Redesigning a nanobody against a LysR family regulator

The target was a LysR family transcriptional regulator from Burkholderiaceae, possibly a single domain of it: MMRFRAAMPRVSLSLEEVTVPDALARLRNGALDIAAIHHIPALERDFAQSPLCSTPFVVAMREGHPLAGARRLAELLDAEWIVTVGADQFPHSVMMSMFNAHGLPLPQRLLRAPSSFAVTLGLVARSDVIGCFTKPLAAMVAPLGIRAAHLDDMLPSYDLSILSRRDLLPTPAVAQFVACLRQAADETLT

The starting nanobody, numbered sequentially like the target rather than by an antibody scheme: QVQLVESGGGLVQAGGSLRLSCTASGYTDNILFIAWYRQAPGKERELVAAIYFNGTTYYADSVKGRFTISRDNTKNTVSLQMDSLKPEDTAVYYCNAVRVSSAAFILLFFWGQGTQVTVSS

The two are predicted to dock like this:
Amino acid sequence: MMRFRAAMPRVSLSLEEVTVPDALARLRNGALDIAAIHHIPALERDFAQSPLCSTPFVVAMREGHPLAGARRLAELLDAEWIVTVGADQFPHSVMMSMFNAHGLPLPQRLLRAPSSFAVTLGLVARSDVIGCFTKPLAAMVAPLGIRAAHLDDMLPSYDLSILSRRDLLPTPAVAQFVACLRQAADETLT
Amino acid sequence: QVQLVESGGGLVQAGGSLRLSCTASGYTDNILFIAWYRQAPGKERELVAAIYFNGTTYYADSVKGRFTISRDNTKNTVSLQMDSLKPEDTAVYYCNAVRVSSAAFILLFFWGQGTQVTVSS
């Protein structure tokens, strides 16, 4: 943010948090110039999607969890899992992809929570419920008594991308802002 | 959008006390924690204390028992009470807020400009 304003002091900048469907609608009608959003594999052709950064997912559980010694995802099948349910169902599709990639069924004990990180964090910290978190998030919540499992199985990554309209060339202001975002992601997330 | 303004730094003799304050604008939703970091010249920035959304607190070993972090939600203020100060506590102290985005997978970091604390022997 501050680097961009120093470089382009007369450019107006508006930052908003929106859902995926709302972001796409606003990109189509020109209300947004760009959006930073998880990678969408089957994105409509009127959008361009370029990678920004990637961070691994981990399996998170409370300190002292009975399954803390698990090394394989299959050992966690009988645990109770939590997934946050949203309009795009992205967290559910990550969990489906994770188990399918290892030839496993979905866990049968699945708790579906509304889009509230406080509820999810509270349940993982205070019970035997297991969640799927990004690695940076898991590190940041360690003082709440949450730990990442040490699995040998490969887990998927959260892939953050920049979306824009394919038929439009970026303005100099948009191009500079994207450059600032990439620099900030390299310094913070990688 | 969270903006952080620190106050309360200054010069104090060893054994003395200071109270740092951090006031957040837009601080209402999806803040994971608010923390104090410090950075002495030539050293890396280190975490000193944090207070999580649920009231859980964290303290670095070097400050346990001497520093107390607290929150006043009615004033959107997080305070660091620093007692029994030592010369090695001399540093620039930064307020930090970490927000979890509505997607619940992206961490957004917000930093204050910092306030100097100097502890003379």

All structures and binding effects here were computed, not measured, and may be mistaken.

1. Against the target, the F53Y variant was predicted to perform better than the starting design. In CDR2, the old and new rings both rested on the target's helical residues Phe117, Ala118 and Leu121. Tyrosine kept the aromatic surface that suits this nonpolar patch, but no new contact explained the gain. The variant became the working design.

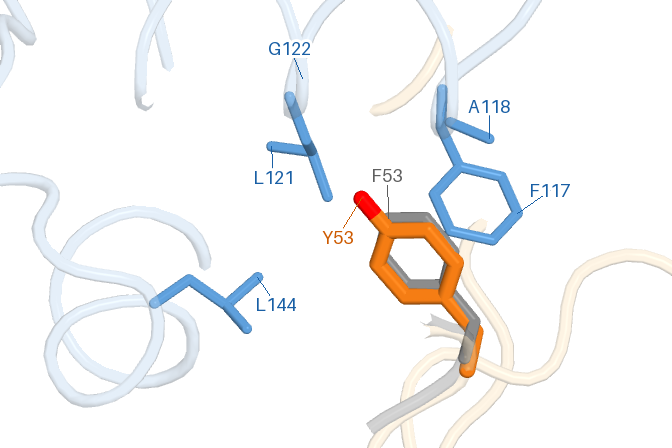
F53Y beside the target's Phe117, Ala118 and Leu121, with the old side chain gray, the new one orange and target residues blue. Dashes in these pictures mark polar contacts in a single prediction; the text counts only contacts that most of the models share.

2. Relative to the working design, F105T probably bound about the same. In CDR3, Phe105 had touched the target's Phe57, Pro91, Thr134 and Tyr158, with a backbone hydrogen bond to Thr134. Threonine reached only Val85 and Tyr158, at surprisingly little cost, suggesting that the ring was not essential. Phe105 stayed.

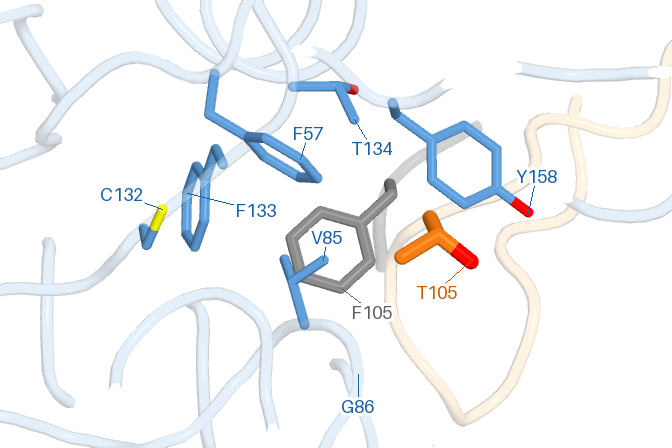
F105T with the target's Phe57, Val85, Thr134 and Tyr158.

3. Next to the working design, the variant with Y53V and R99L was predicted to bind far worse. It could not be placed reliably on the target. The substitutions removed both the ring over the target's Phe117 patch and the CDR3 arginine that formed a salt bridge with its Glu17. Either loss could have mattered, and neither substitution was kept.

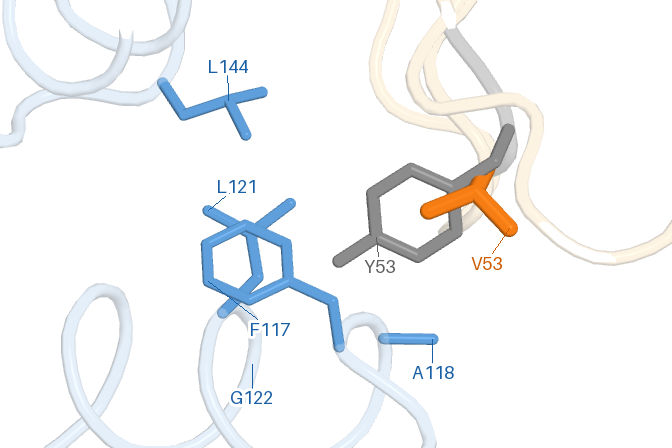
Y53V with the target's Phe117, Ala118 and Leu121.

4. L32I with L107I was a probable impairment. In CDR1, Leu32 had lain against the target's Phe117 and Val141, whereas isoleucine met Leu121 instead. The binder's Asn30 and Tyr53 also lost Phe117, and its Phe33 lost Met140, although Ala104 gained Phe117. In CDR3, Ile107 retained leucine's partners, Pro136, Leu137 and Met140. This hinted that branching closer to the backbone fitted poorly at position 32, though the pair was not separated. Both leucines stayed.

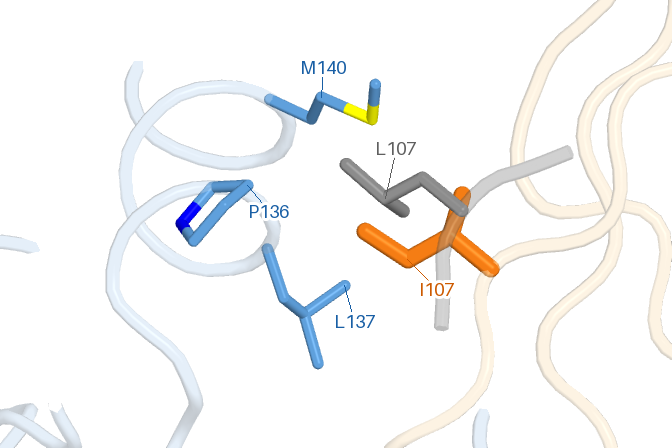
L107I with the target's Pro136, Leu137 and Met140.

5. The A103G and L107P variant was flagged as probably tighter than the working design. Both substitutions shrank CDR3 side chains: Gly103 only grazed the target's Thr84 and Pro91, where alanine had rested on Pro91, and Pro107 kept just Met140. Nearby, the binder's Ala104 gained Phe90, and Phe105 traded Pro91 for Thr84 and Phe117. Glycine frees a backbone and proline restricts it, so together they may have reseated the loop. Both were carried forward.

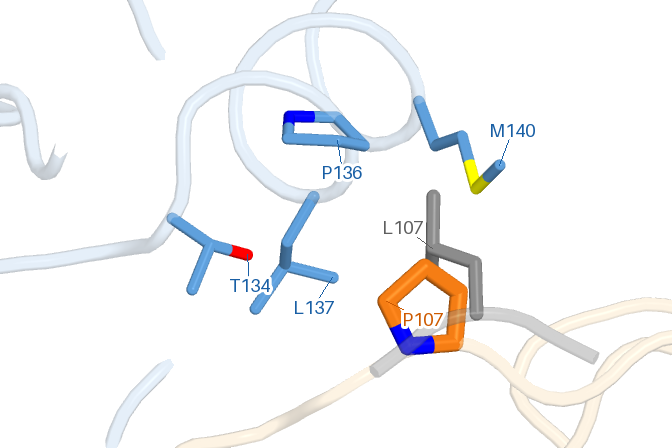
L107P with the target's Pro136, Leu137 and Met140.

6. With Y53E, predicted affinity fell far below that of the working design. Tyrosine had covered the target's Phe117, Ala118 and Leu121, but glutamate merely brushed Ala118, and the binder's Asn30 lost Phe117 too. A regained backbone hydrogen bond from Phe105 to the target's Thr134 did not compensate. A charged side chain was probably a poor replacement for a ring on this greasy surface, and Tyr53 stayed.

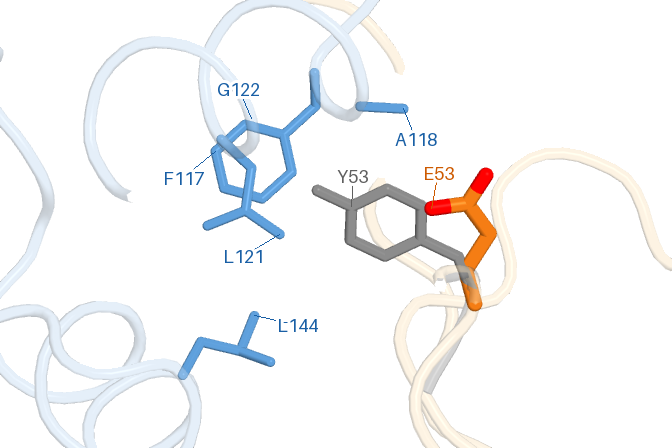
Y53E with the target's Phe117, Ala118 and Leu121.

7. The variant carrying Y52G and I106L performed far worse than the working design in the prediction. No dependable model of the complex emerged. In CDR2, Tyr52 had hydrogen-bonded to the backbone of the target's Met140 and leaned on Pro143 and Leu144, while Ile106 in CDR3 had touched Tyr158. Deleting the tyrosine side chain seemed the likelier cause, though the milder substitution could have contributed. Both were dropped.

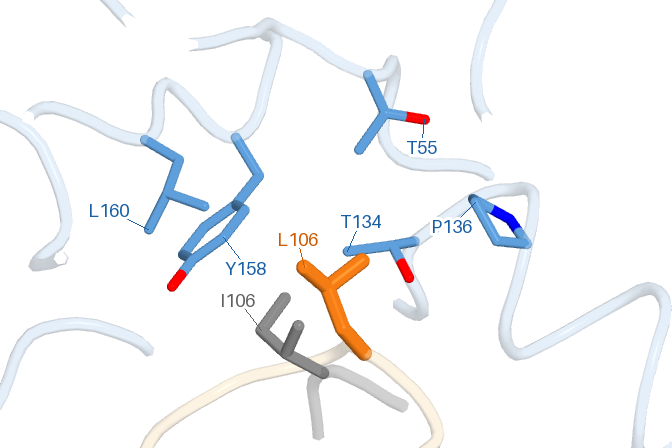
I106L with the target's Thr134, Pro136 and Tyr158.

8. Compared with the working design, I31R with A104N probably bound far worse. Its position on the target was unresolved. Ile31 in CDR1 had only skimmed the target's Phe117, and Ala104 in CDR3 had nestled against Phe90 and Tyr158. Larger, more polar side chains may have been hard to accommodate beside these rings, but the blame could not be divided. Neither was kept.

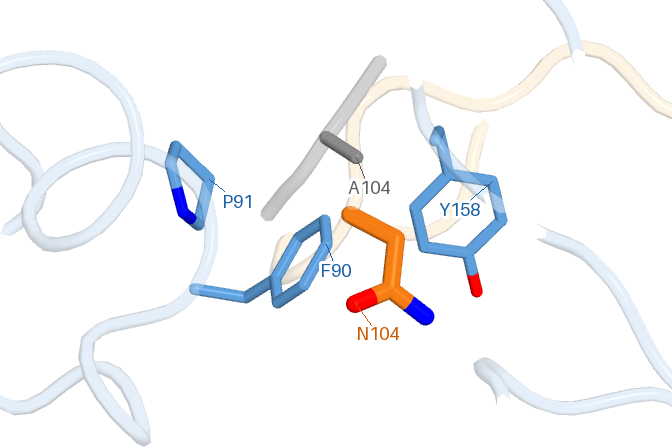
A104N with the target's Phe90, Pro91 and Tyr158.

9. Next to the working design, the Y58V and F109P variant was expected to bind better. In CDR2, Tyr58 had by now no consistent partner, whereas valine met the target's Pro143. In CDR3, Pro109 kept Thr188 but gave up phenylalanine's contact with Met140. The binder's Pro107 now reached Pro136 and Leu137, while Ala104 lost Phe90. The smaller residues perhaps let the binder settle against these helices, and both joined the working design.

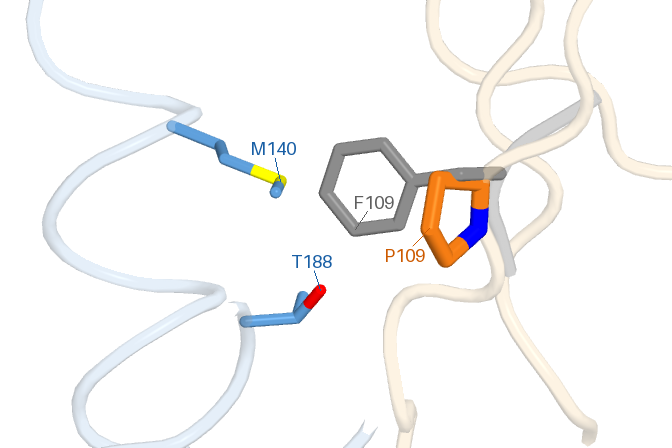
F109P with the target's Met140 and Thr188.

10. I31Y with P107I was a probable impairment, and a large one. The binder shifted on the target. Tyr31 held no lasting contact where isoleucine had grazed Phe117, and Ile107 left proline's site on Pro136, Leu137 and Met140 for Glu17. Despite new contacts elsewhere, the binder's Tyr53 lost Phe117 and Ala104 lost Tyr158. Added bulk at 31 or a less constrained CDR3 might have caused the move. Both substitutions were discarded.

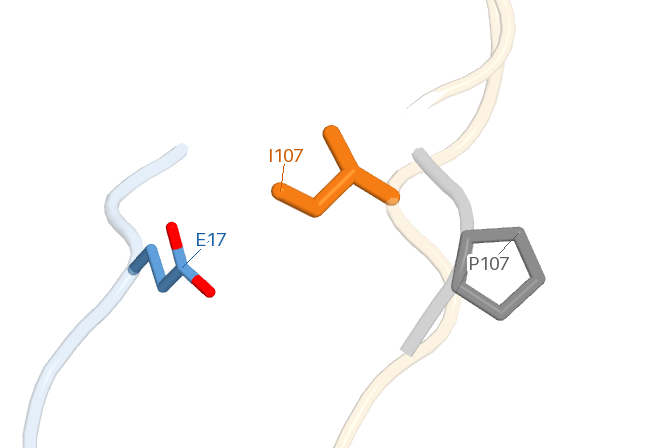
P107I with the target's Glu17, the old binder laid onto the new pose.

11. Y52L with R99I was flagged as probably far looser than the working design. Leu52 still touched the target's Leu144, but lost Pro143 and the hydrogen bond to the Met140 backbone. Ile99 found no stable partner in place of the salt bridge to Glu17. Purely hydrocarbon side chains cannot supply either polar interaction, which plausibly explained the drop, though their shares were unknown. Tyr52 and Arg99 stayed.

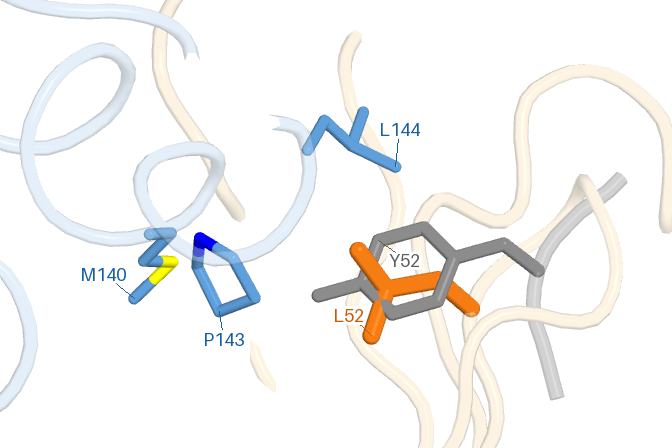
Y52L with the target's Met140, Pro143 and Leu144.

12. With Y53S and N54S, the modelled affinity was lower than the working design's. Ser53 made no persistent contact with the patch that tyrosine had covered, and the binder's Asn30 lost the target's Phe117. Its CDR2 neighbour at 54 only brushed Leu144, whether asparagine or serine. The missing ring was therefore the more likely cause, and the pair was set aside.

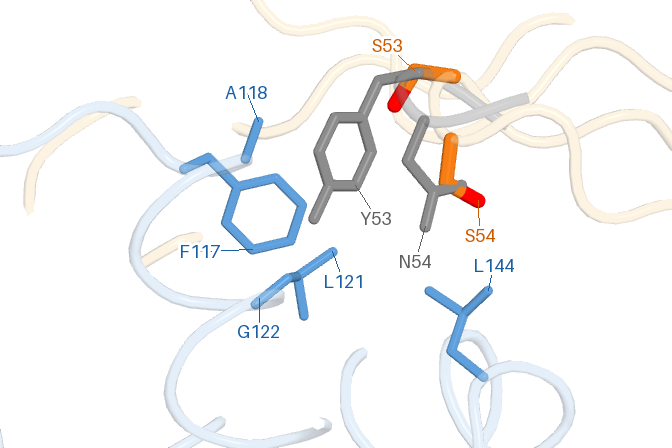
Y53S and N54S with the target's Phe117, Ala118, Leu121 and Leu144.

13. Against the target, the T56E variant was predicted to perform on par with the working design. Threonine and glutamate both lay against the target's Leu144, and the binder's Val98 picked up Met140. This CDR2 position seemed to tolerate a charge, perhaps because glutamate's carbon stem could make the contact while its tip stayed in water. Thr56 was retained.

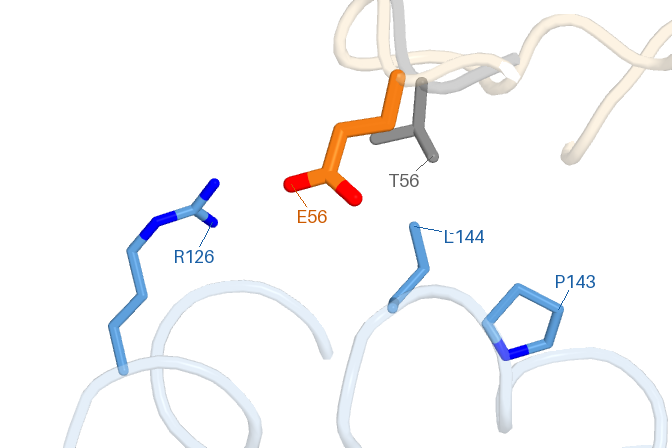
T56E with the target's Arg126, Pro143 and Leu144.

14. Relative to the working design, I31T with F33I probably bound far worse. The prediction gave no trustworthy placement. Ile31 had made only glancing contact with the target's Phe117, while Phe33 had rested on Met140. Aromatic rings pair well with methionine, so isoleucine may have been a poor substitute, although a polar residue at 31 could also have unsettled CDR1. Neither was adopted.

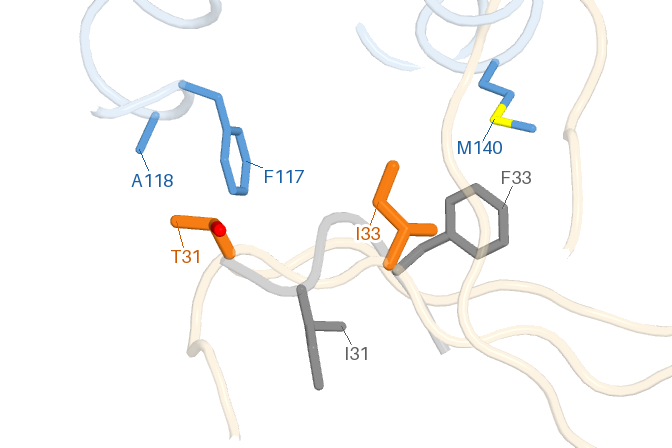
I31T and F33I with the target's Phe117 and Met140, the variant laid onto the earlier design's pose.

15. Next to the working design, the Y53L and G103S variant was computed to bind worse. Leu53 kept the target's Leu121 but not Phe117 or Ala118, suggesting that hydrophobicity alone could not replace a broad ring. Ser103, like glycine, only skirted the target near Pro91. The binder's Phe105 lost Ser115 and Ser116 while regaining its backbone bond to Thr134, so CDR3 may also have played a part. Both were dropped.

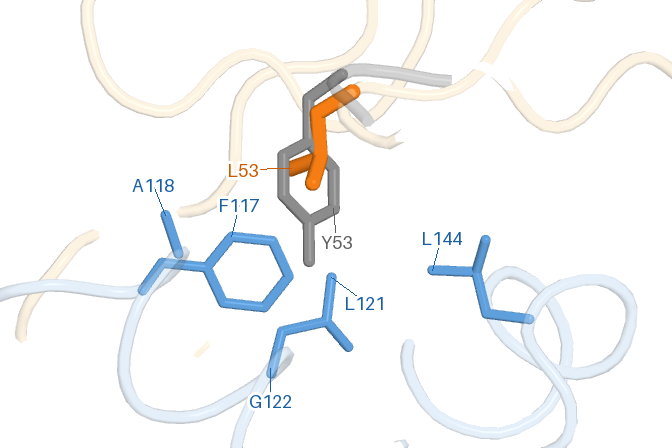
Y53L with the target's Phe117, Ala118 and Leu121.

16. Y53F with P109F, which restored two starting residues, was a probable impairment. The binder moved, with Phe53 keeping the target's Ala118 and Leu121 but exchanging Phe117 for Leu144. Phe109 added Met140 to proline's contact with Thr188, yet the binder's Phe33 lost Met140, and Asn30 and Leu32 lost Phe117. The ring at 109 may have displaced CDR1, though round 1 suggested that reverting position 53 also had a cost. Tyr53 and Pro109 stayed.

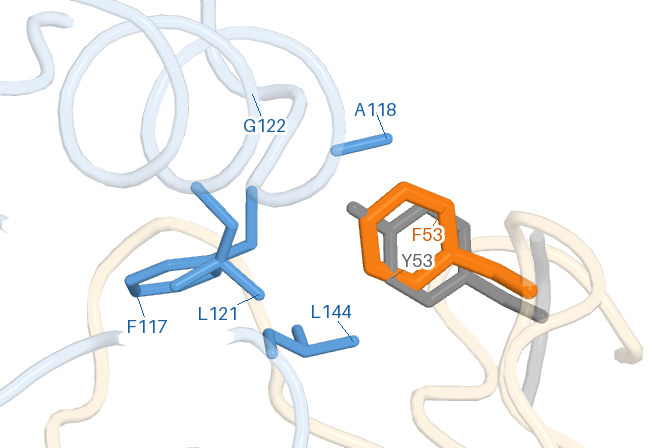
Y53F with the target's Phe117, Ala118, Leu121 and Leu144.

17. I31V with L32N was flagged as probably far looser than the working design. No convincing bound arrangement was found. Valine only trimmed a residue at the edge of the target's Phe117, whereas asparagine put a polar amide where Leu32 had met Phe117 and Val141. The latter looked more disruptive, but was not tested alone. Neither was kept.

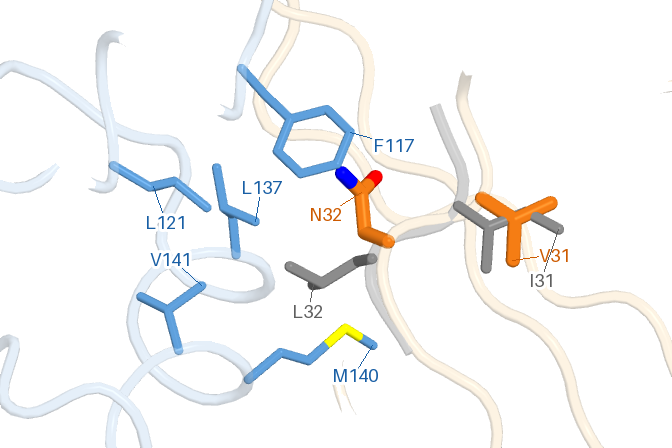
L32N and I31V with the target's Phe117, Met140 and Val141, the variant laid onto the earlier design's pose.

The best design overall came from round 9 and carried F53Y, Y58V, A103G, L107P and F109P. It was predicted to bind far better than the start, with a confidently modelled interface.

Its sequence: QVQLVESGGGLVQAGGSLRLSCTASGYTDNILFIAWYRQAPGKERELVAAIYYNGTTVYADSVKGRFTISRDNTKNTVSLQMDSLKPEDTAVYYCNAVRVSSGAFIPLPFWGQGTQVTVSS

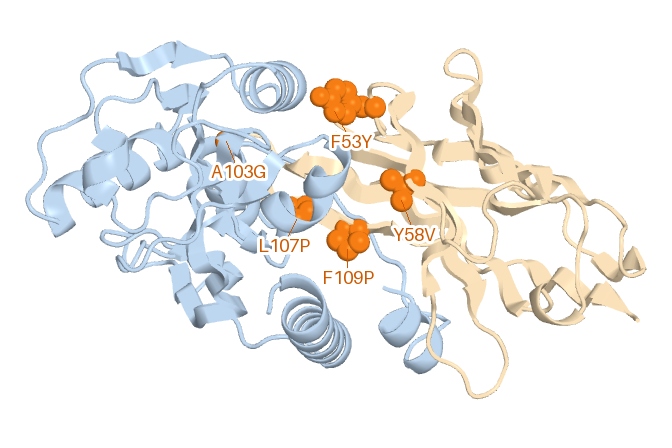
The whole final complex, with the target pale blue, the binder pale orange and side chains that differ from the start as orange spheres.

The predictions favored a binder that covered the target's nonpolar helical surfaces around Phe117 and Met140. The clearest preference was for tyrosine at binder position 53, over Phe117, Ala118 and Leu121. Phenylalanine did less well there and glutamate far worse, and every variant with a small or aliphatic replacement lost ground.

The other preferences came from paired substitutions and were less certain. They favored keeping Leu32 against the target's Phe117 and Val141, Phe33 against Met140, Tyr52 bonded to the Met140 backbone, and Arg99 paired with Glu17. In CDR3 they favored compact, shape-setting residues, namely Gly103, Ala104, Pro107 and Pro109, with Val58 in CDR2 meeting the target's Pro143. Positions 56 and 105 each tolerated a quite different side chain.

The predictions argued against charge at 53, polar residues at 32 or 104, isoleucine at 107, and giving up the polar interactions of 52 and 99. Ile31 also seemed best left alone despite its faint contact, since every variant that changed it fared far worse, though always alongside another substitution.